How does an antibody hold a surface where acidic side chains are interspersed with prolines and aromatic rings? Burying the nonpolar groups is favorable, but any carboxylate buried alongside them loses its water and needs a polar partner in exchange. This is the problem posed by our site on a DUF4303 domain-containing protein from Verrucomicrobiota.

The target sequence: MPSIQPDRLADQVYVALRAAFSDLINVNAHQRFYAFALFTDDSLQFLHPAANTEEALTSTLKRYREKVDPKYGCTSTRAGLRWSYGDWGFFVPDAGEKHFKEINGTLRTHFDRMGAEEDSEEEFESLWSAILNGFQRLEQEGFFGSGAERSKITLLLVGDLPPELVESWVSALNPPDVANRFINWNCNAPDDSE

The starting antibody Fv: VH: EVQLLQSGAELVRPGALVKLSCKASGFRLTKFYVHWVKQRPEQGLEWFGWISIDNGVEIYDPKFQGKASITADTSSNTAYLQLSSLTSEDTAVYYCAGFSLFSGSIKYWGQGTSVTVSS VL: DVLMTQTPLSLPVSLGDQASISCRSSQSPPLFYEYSGVEWYLQKPGQSPKLLIYKSNKRASGVPDRFSGSGSGTDFTLKISRVEAEDLGVYYCFQLNPGRYTFGGGTKLEIK

Backbone model:
């Protein structure tokens, strides 16, 4: 038997993301979420939820302006920090990682057993597709809202990842205008949430 | 044998349209990102776009948007580059290259297709 | 627009010499994009480019350990500890920047 079935993984990711993001939204109901993400790296040996709000971004910006050498450039602007996922208010270990315990056990066991070139490129790629499908299912059911409110939220894959993968996911998970705004974002972008 | 095999050389007139092909042999393109790279005679390499065959996402360098159209056909395991409104500036060798998430890099390069735009 | 500036444009060497090629990006990658390394390619006359280094410092399969890459942010270096005849050709750096992927102008490694 294959050690991971893609359809089961997609279901697990959907359930875990829904639970983690529901917890974040319910506890932080007065904050304005603008990002929800999966965090991983190109080894695909873990998945963690991540998110941020405008209020958390404001706090991060204040901290960087008080404590970080201005020569670090992008860290002194709201636009530069907006997508700095490592600085987000809701990032490992405090973003709902308990909901991913089973998934991460399965991933670790899978890669420990396979280890070598016996893993086909096609099988590895199918895991990425399954995880994306799980996240897409949450988006397609309207979890993140509709219309103008949906356009304020960007769904992402973040981490030490190839840009092709990041750009493909943001395009698949978001309306085209939201995806293009992210792909073309830079430190100098207007950010009128100041 | 594992390779990307590109279509043959093209000699075309200004204003014409040309469609170049890039066929994978020995592996499936569906899980790859296919990059296209231009090299004018005796000049450097210039990236201008990629396509994800799995989900159809296309990304272009703004300079080539409108000039180039990148597509793919999963059933034939082939990626395509269409160039329109050709001028002498489009005379170049065009490479396709396959990026793999598994390797974390561009793993395969085609042999290149020469396009000559001549009056 | 991101520009990748390679120096030198031409690097004459004797076989056995150490060679060093520099690549500088006009912009730091966005903070949210940590896969900010460069790739290094060698292209010999009449051939397709061949990957040497990815993620700034990782050797591609089959690449000899005399090749090494380093750098971060905007400044990157390829070193060849002992140049061999098969190393001659044009070297390109390539930066993976979201929405814009950019080659350097190339460095020709040639015999003195």
């Amino acid at each position: 038997m294959p050690s991971i079935q893609p359809d089961r993984l997609a279901d697990q990711v959907y359930v875990a993301l829904r639970a983690a993001f529901s917890d974040l939204i319910n506890v932080n109901a007065h904050q304005r979420f603008y990002a929800f993400a999966l965090f991983t790296d190109d080894s695909l040996q873990f998945l963690h939820p991540a998110a941020n709000t405008e209020e958390a971004l404001t706090s991060t910006l204040k901290r960087y302006r008080e404590k970080v050498d201005p020569k670090y450039g992008c860290t002194s602007t709201r636009a530069g920090l907006r997508w700095s996922y490592g600085d987000w208010g809701f990032f490992v270990p405090d973003a709902g990682e308990k909901h991913f315990k089973e998934i991460n056990g399965t991933l670790r066991t899978h890669f420990d057993r396979m280890g070598a070139e016996e893993d086909s490129e096609e099988e590895f790629e199918s895991l990425w597709s399954a995880i994306l499908n799980g996240f897409q299912r949450l988006e397609q059911e309207g979890f993140f809202g509709s219309g103008a409110e949906r356009s304020k939220i960007t769904l992402l894959l973040v981490g030490d990842l190839p840009p092709e993968l990041v750009e493909s996911w943001v395009s698949a998970l978001n309306p085209p205008d939201v995806a293009n705004r992210f792909i073309n974002w830079n430190c100098n972008a207007p950010d009128d949430s100041e | 044998e594992v390779q990307l095999l590109q279509s043959g050389a093209e000699l075309v007139r200004p204003g014409a349209l040309v469609k170049l092909s890039c066929k994978a042999s020995g592996f499936r393109l569906t899980k790859f990102y296919v990059h296209w790279v231009k090299q004018r005679p005796e000049q450097g390499l210039e990236w201008f776009g990629w396509i994800s065959i799995d989900n159809g996402v296309e990304i272009y360098d703004p300079k080539f948007q409108g000039k180039a159209s990148i597509t793919a056909d999963t059933s034939s395991n082939t990626a395509y580059l269409q160039l329109s409104s050709l001028t002498s500036e489009d005379t170049a060798v065009y490479y396709c290259a396959g990026f793999s998430l598994f390797s974390g890099s561009i793993k395969y390069w085609g042999q290149g297709t020469s396009v000559t735009v001549s009056s | 627009d991101v520009l990748m500036t390679q120096t030198p444009l031409s690097l004459p060497v004797s076989l056995g010499d150490q060679a060093s090629i520099s690549c500088r990006s006009s912009q730091s990658p966005p903070l949210f994009y940590e896969y900010s390394g460069v790739e290094w390619y060698l292209q010999k006359p009449g051939q397709s480019p061949k990957l040497l280094i990815y993620k700034s410092n990782k050797r591609a399969s089959g690449v000899p350990d005399r090749f090494s890459g380093s750098g971060s942010g905007t400044d990157f270096t390829l070193k060849i500890s002992r140049v061999e005849a098969e190393d001659l050709g044009v070297y390109y750096c390539f930066q993976l920047n979201p929405g814009r992927y950019t080659f350097g102008g190339g460095t020709k490694l040639e015999i003195k």

Numbering is sequential along each chain. Residues marked VH or VL belong to the binder, and unmarked ones to the target. All structures and binding outcomes here are computed predictions, and none is measured in an assay.

At the outset, the VH loops lie across the helices bearing Glu125 and Glu164, while VL covers Pro163 and reaches toward Trp83. Each round is compared with the working design, the best so far, which changes only when a variant improves on it.

For the first round, consider VL Pro98Asn. Predicted affinity falls sharply. The CDR-L3 proline only grazes Glu167 and Ile183, yet with asparagine no reliable complex emerges. Proline restricts the backbone, so its job may be to shape the loop.

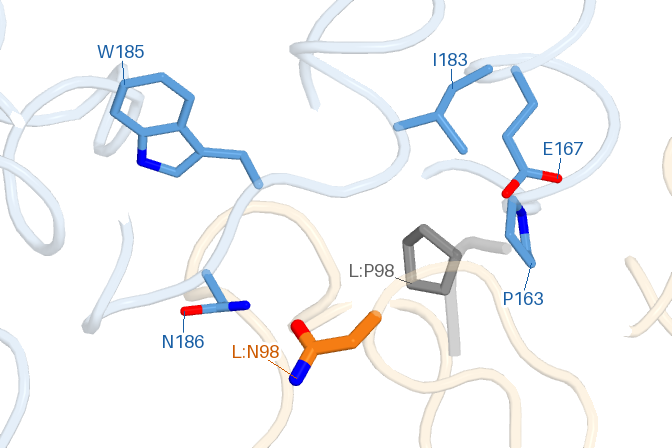
VL Pro98Asn overlaid on the earlier pose near Glu167 and Ile183, with the old side chain gray, the new one orange and target residues blue. In every panel, a dashed line is a polar contact in that particular model; the text goes by what most predictions agree on, which may be fewer bonds.

In round two, the binder with VH Ser52Leu is predicted to underperform the working design by a wide margin. The CDR-H2 serine lightly brushes Ser168, and the leucine variant finds no convincing placement. A bulky hydrocarbon probably suits this polar spot poorly.

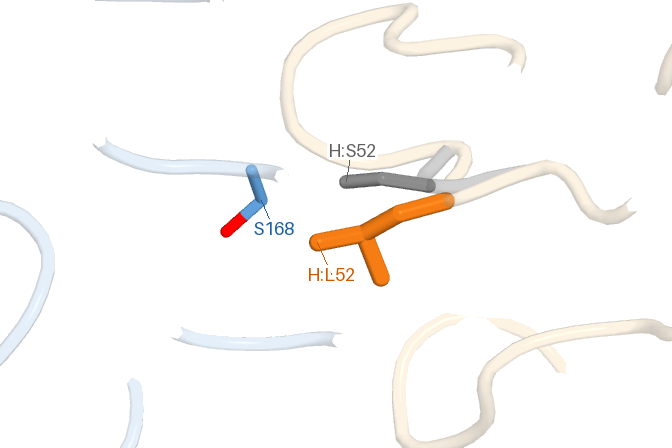
VH Ser52Leu beside Ser168.

The VH Tyr33Phe variant of round three outperforms the working design in predicted binding and replaces it. Both rings rest against Glu164 and Ser168 from CDR-H1, so the contacts do not explain the gain. Perhaps the hydroxyl costs more to desolvate than it returns.

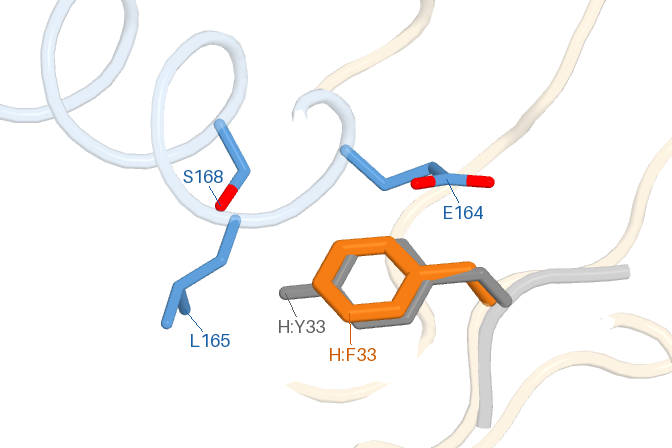
VH Tyr33Phe with Glu164, Leu165 and Ser168.

Once VH Ile106Glu and VL Phe32Tyr/Tyr101Ile are made in round four, the modelled grip is far looser, with no dependable pose. VH Ile106 lies near Glu164, where another acid could be repelled. VL Phe32 normally meets Trp83, Tyr85 and Phe182, while VL Tyr101 covers Pro163 and Glu167 and hydrogen-bonds to the Glu164 backbone. Any of these edits could be responsible.

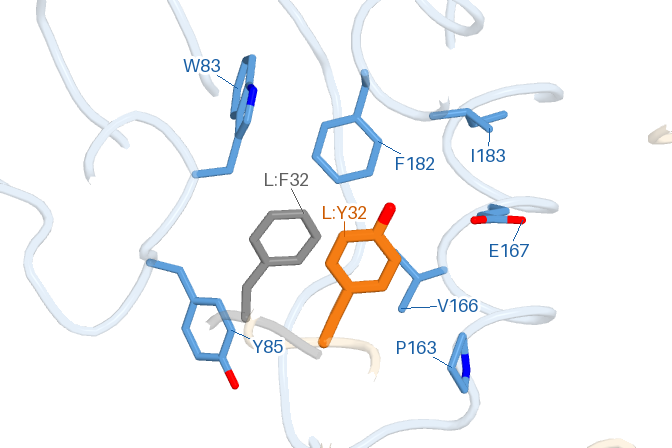
VL Phe32Tyr among Trp83, Tyr85 and Phe182.

Swap in VH Leu101Phe for round five, and predicted binding stays about level. This CDR-H3 position keeps Phe124, Trp128 and Leu165 but loses Glu125, including a backbone hydrogen bond. The nonpolar patch seems to accept either side chain, and we keep leucine.

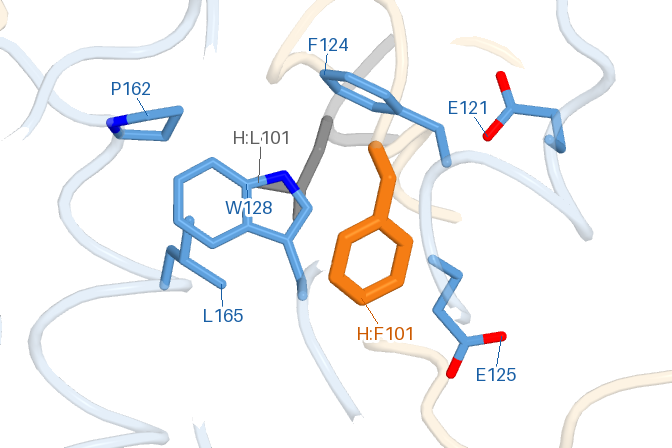
VH Leu101Phe against Phe124, Trp128 and Leu165.

Round six brings VH Ile106Val, and computed affinity is lowered. The faint CDR-H3 contact with Glu164 disappears, the pose shifts, and VH Phe99 leaves Pro162 and Glu164. Isoleucine may matter mainly as a support for its loop.

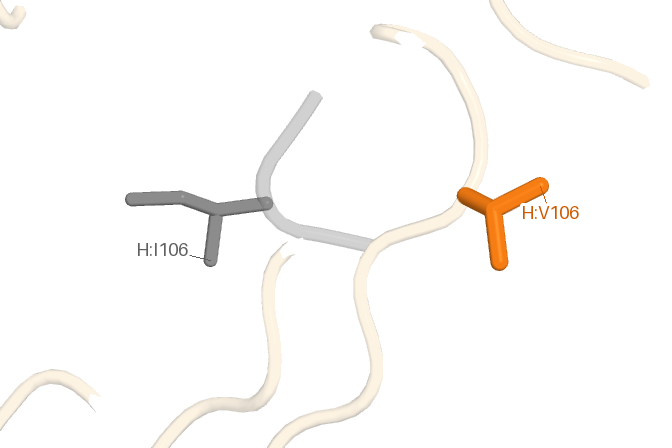
VH Ile106Val, with the old binder overlaid on the new pose and no target residue close enough to draw.

The binder with VH Phe99Asn, in round seven, falls far behind in predicted binding. Asparagine gains a hydrogen bond to Glu164 but gives up the ring's packing against Pro162 and Glu164. Further along CDR-H3, VH Leu101 and VH Phe102 lose their backbone hydrogen bonds to Glu125. The new bond apparently cannot repay these losses.

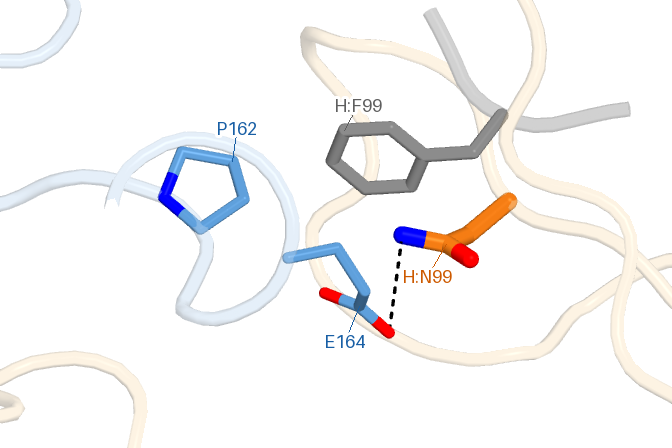
VH Phe99Asn near Pro162 and Glu164.

Round eight combines VH Leu101Pro/Ile106Phe with VL Tyr35His, and modelled binding is much poorer. The proline retains only Leu165 and lacks the backbone NH to donate to Glu125. The new phenylalanine still just skims Glu164. In CDR-L1, histidine keeps Asp160 but abandons Asp42 and the stretch from Leu161 to Pro163. We cannot apportion the damage.

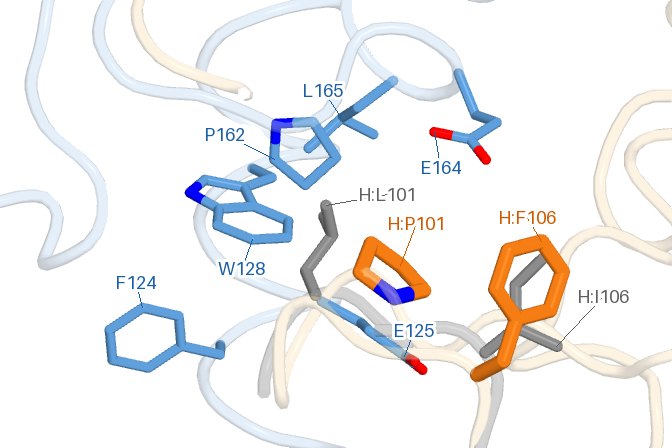
VH Leu101Pro/Ile106Phe with Glu125, Trp128, Glu164 and Leu165.

Once VH Phe33Lys is made in round nine, the binder is expected to hold far more loosely. Lysine might seem a natural partner for Glu164, but it forms no salt bridge and hardly reaches that residue or Ser168. VH Phe102 also loses its hydrogen bond to Glu125. A broad ring appears to matter more here than complementary charge.

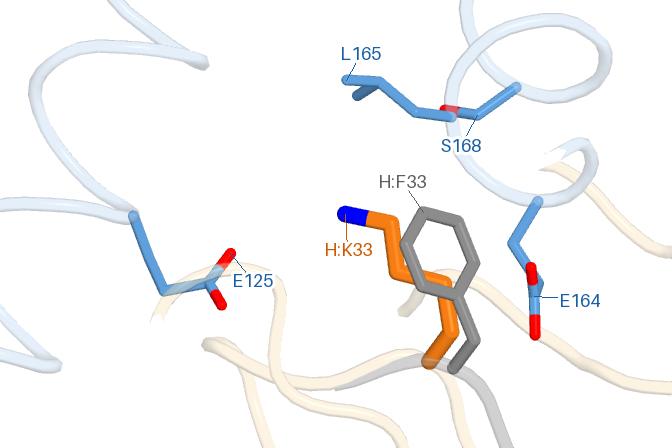
VH Phe33Lys near Glu164 and Ser168.

Swap in VH Phe32Val and VL Ser28Trp/Tyr33Ala for round ten, and predicted binding is much the same, so none is kept. Valine loses a marginal contact with Glu121 and alanine leaves Pro163, while tryptophan reaches Gly73 and VL Ser36 moves against Pro163. Gains and losses may cancel.

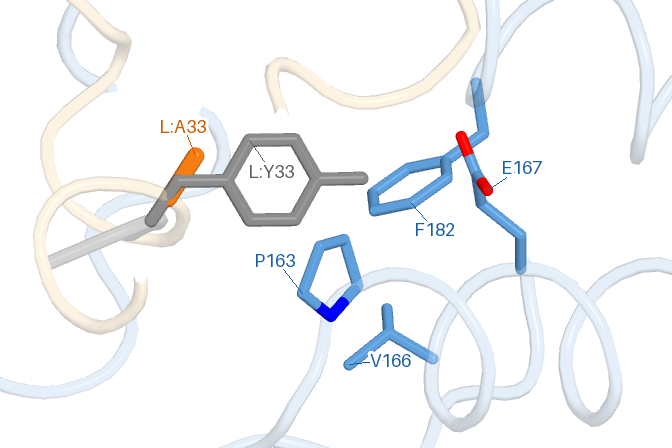
VL Tyr33Ala near Pro163 and Glu167.

In round eleven, consider VH Ser52Asp. Predicted affinity is raised, and the edit joins the working design. Where serine only brushes Ser168, aspartate sits against it and forms a hydrogen bond. Set beside the leucine result, this suggests that extra reach helps when it supplies a polar partner for the hydroxyl.

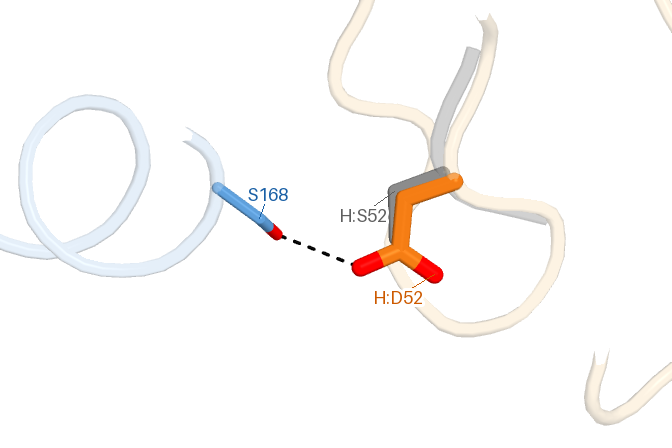
VH Ser52Asp beside Ser168.

Round twelve's binder, with VH Lys31Arg/Asp52Ser and VL Tyr33Asp, underperforms in the prediction. Arginine lies against Glu125 just as lysine does. Restoring serine removes the Ser168 hydrogen bond, undoing the previous gain. The VL aspartate surrenders tyrosine's Pro163 contact and Glu167 hydrogen bond, and brings negative charge near Asp160. Both changes plausibly contribute.

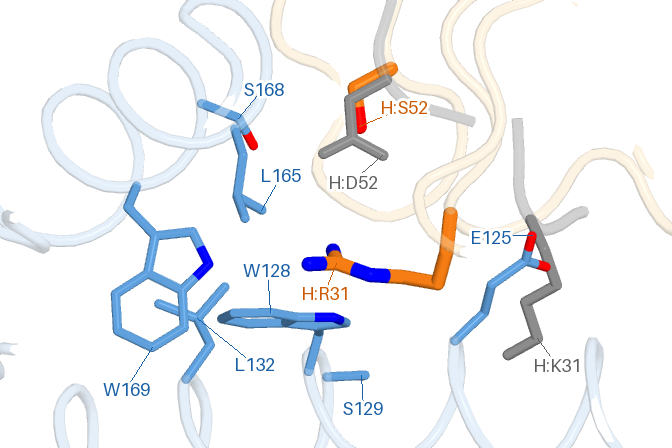
VH Lys31Arg/Asp52Ser with Glu125 and Ser168.

The VL Leu31Asn variant of round thirteen parallels the working design in computed binding and is set aside. A glancing CDR-L1 contact with Ser84 gives way to equally light ones with Thr75 and Gly80. In this pose, neither side chain seems to contribute much.

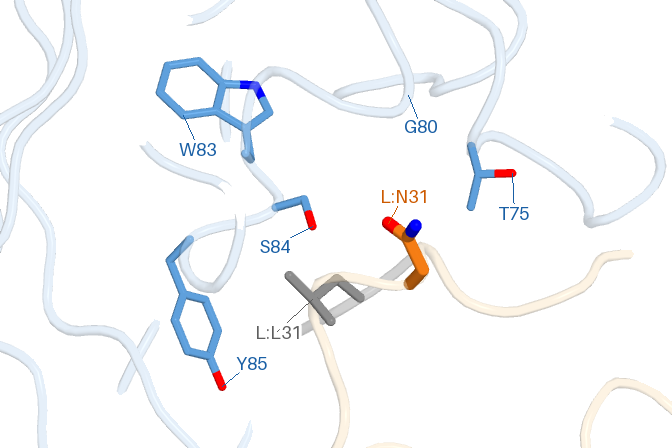
VL Leu31Asn near Thr75, Gly80 and Ser84.

Once VL Asn97Gln is made in round fourteen, the expected grip is about as tight as before. The longer CDR-L3 amide loses a faint contact with Glu167, and VL Tyr35 gains a hydrogen bond to Asp42, to no net benefit. The working design stands.

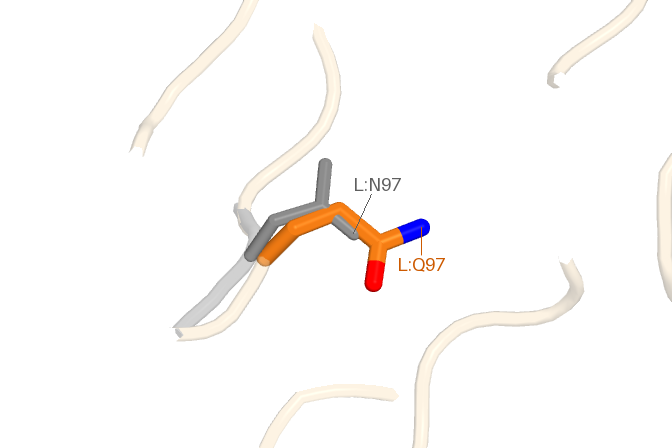
VL Asn97Gln, with no target residue close enough to draw.

Swap in VH Leu101Ile and VL Leu96Arg/Asn97Gln for round fifteen, and we get a stronger predicted binder, so all three carry forward. Isoleucine keeps Trp128 and Leu165 but releases Glu125. Arginine preserves leucine's Pro163 contact and adds a salt bridge to Glu164, while glutamine merely grazes Glu167. Elsewhere, CDR-L1 gains Trp83 and Trp185, although polar links to Asp42, Glu121 and Ser129 lapse. The salt bridge is an attractive explanation, especially as glutamine alone is neutral, but no variant isolates it.

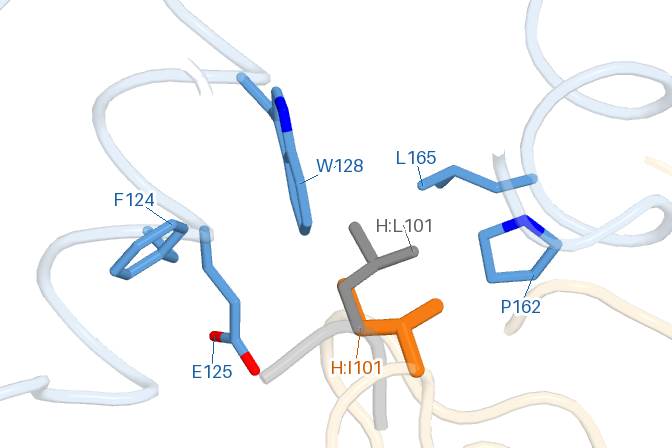
VH Leu101Ile against Trp128 and Leu165.

In round sixteen, consider VH Thr30Ile/Ile59Val with VL Pro30Val. Predicted affinity is lowered. VH position 30 loses its light touch on Glu125, and VH position 59 trades faint contacts with Ser171 and Ile183 for packing against Glu167. The VL valine gives up proline's hold on Trp185, and in the shifted pose VL Leu31 leaves Trp83, Tyr85 and Trp185. Losing this aromatic patch may explain the decline.

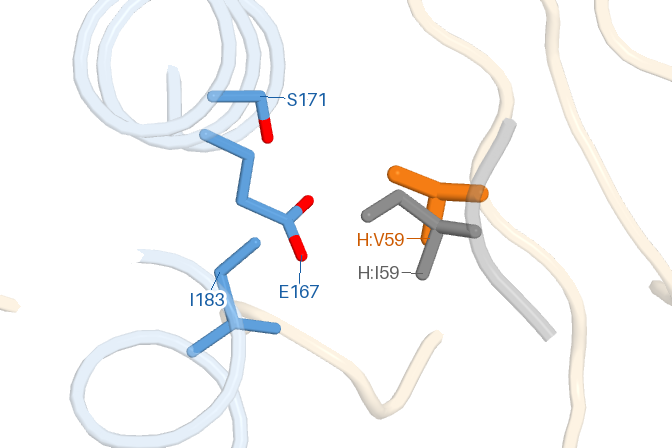
VH Ile59Val near Glu167, Ser171 and Ile183.

The best design overall thus comes from round fifteen. It carries VH Tyr33Phe/Ser52Asp/Leu101Ile and VL Leu96Arg/Asn97Gln, has a confidently modelled interface, and is predicted to bind far better than the start.

Its sequence: VH: EVQLLQSGAELVRPGALVKLSCKASGFRLTKFFVHWVKQRPEQGLEWFGWIDIDNGVEIYDPKFQGKASITADTSSNTAYLQLSSLTSEDTAVYYCAGFSIFSGSIKYWGQGTSVTVSS VL: DVLMTQTPLSLPVSLGDQASISCRSSQSPPLFYEYSGVEWYLQKPGQSPKLLIYKSNKRASGVPDRFSGSGSGTDFTLKISRVEAEDLGVYYCFQRQPGRYTFGGGTKLEIK

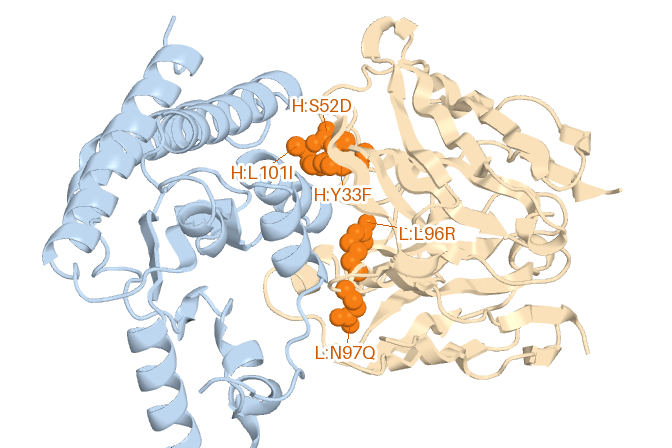
The final complex, with the target pale blue, the binder pale orange and side chains that differ from the start as orange spheres.

What does this target want? The predictions favor surrounding the stretch from Pro162 to Ser168 with rings and well-placed polar groups. Phenylalanines at VH 33 and VH 99 flank Glu164, whose carboxylate is met by VH His35 and VL Arg96. Aspartate at VH 52 pairs with Ser168. VL Tyr33 and VL Tyr101 hydrogen-bond to Glu167, and VL Tyr35 spans Asp160 to Pro163. On either side, the favored design offers nonpolar surface: VH Ile101 and VH Phe102 at Trp128, and VL Pro30, VL Leu31 and VL Phe32 across Trp83, Phe182 and Trp185.

The predictions argue against trading the central rings for lysine or asparagine, placing leucine beside Ser168 and, less certainly, putting an acid near Asp160. They also favor preserving VL Pro98 and VH Ile106, which appear to matter far more than their light contacts suggest.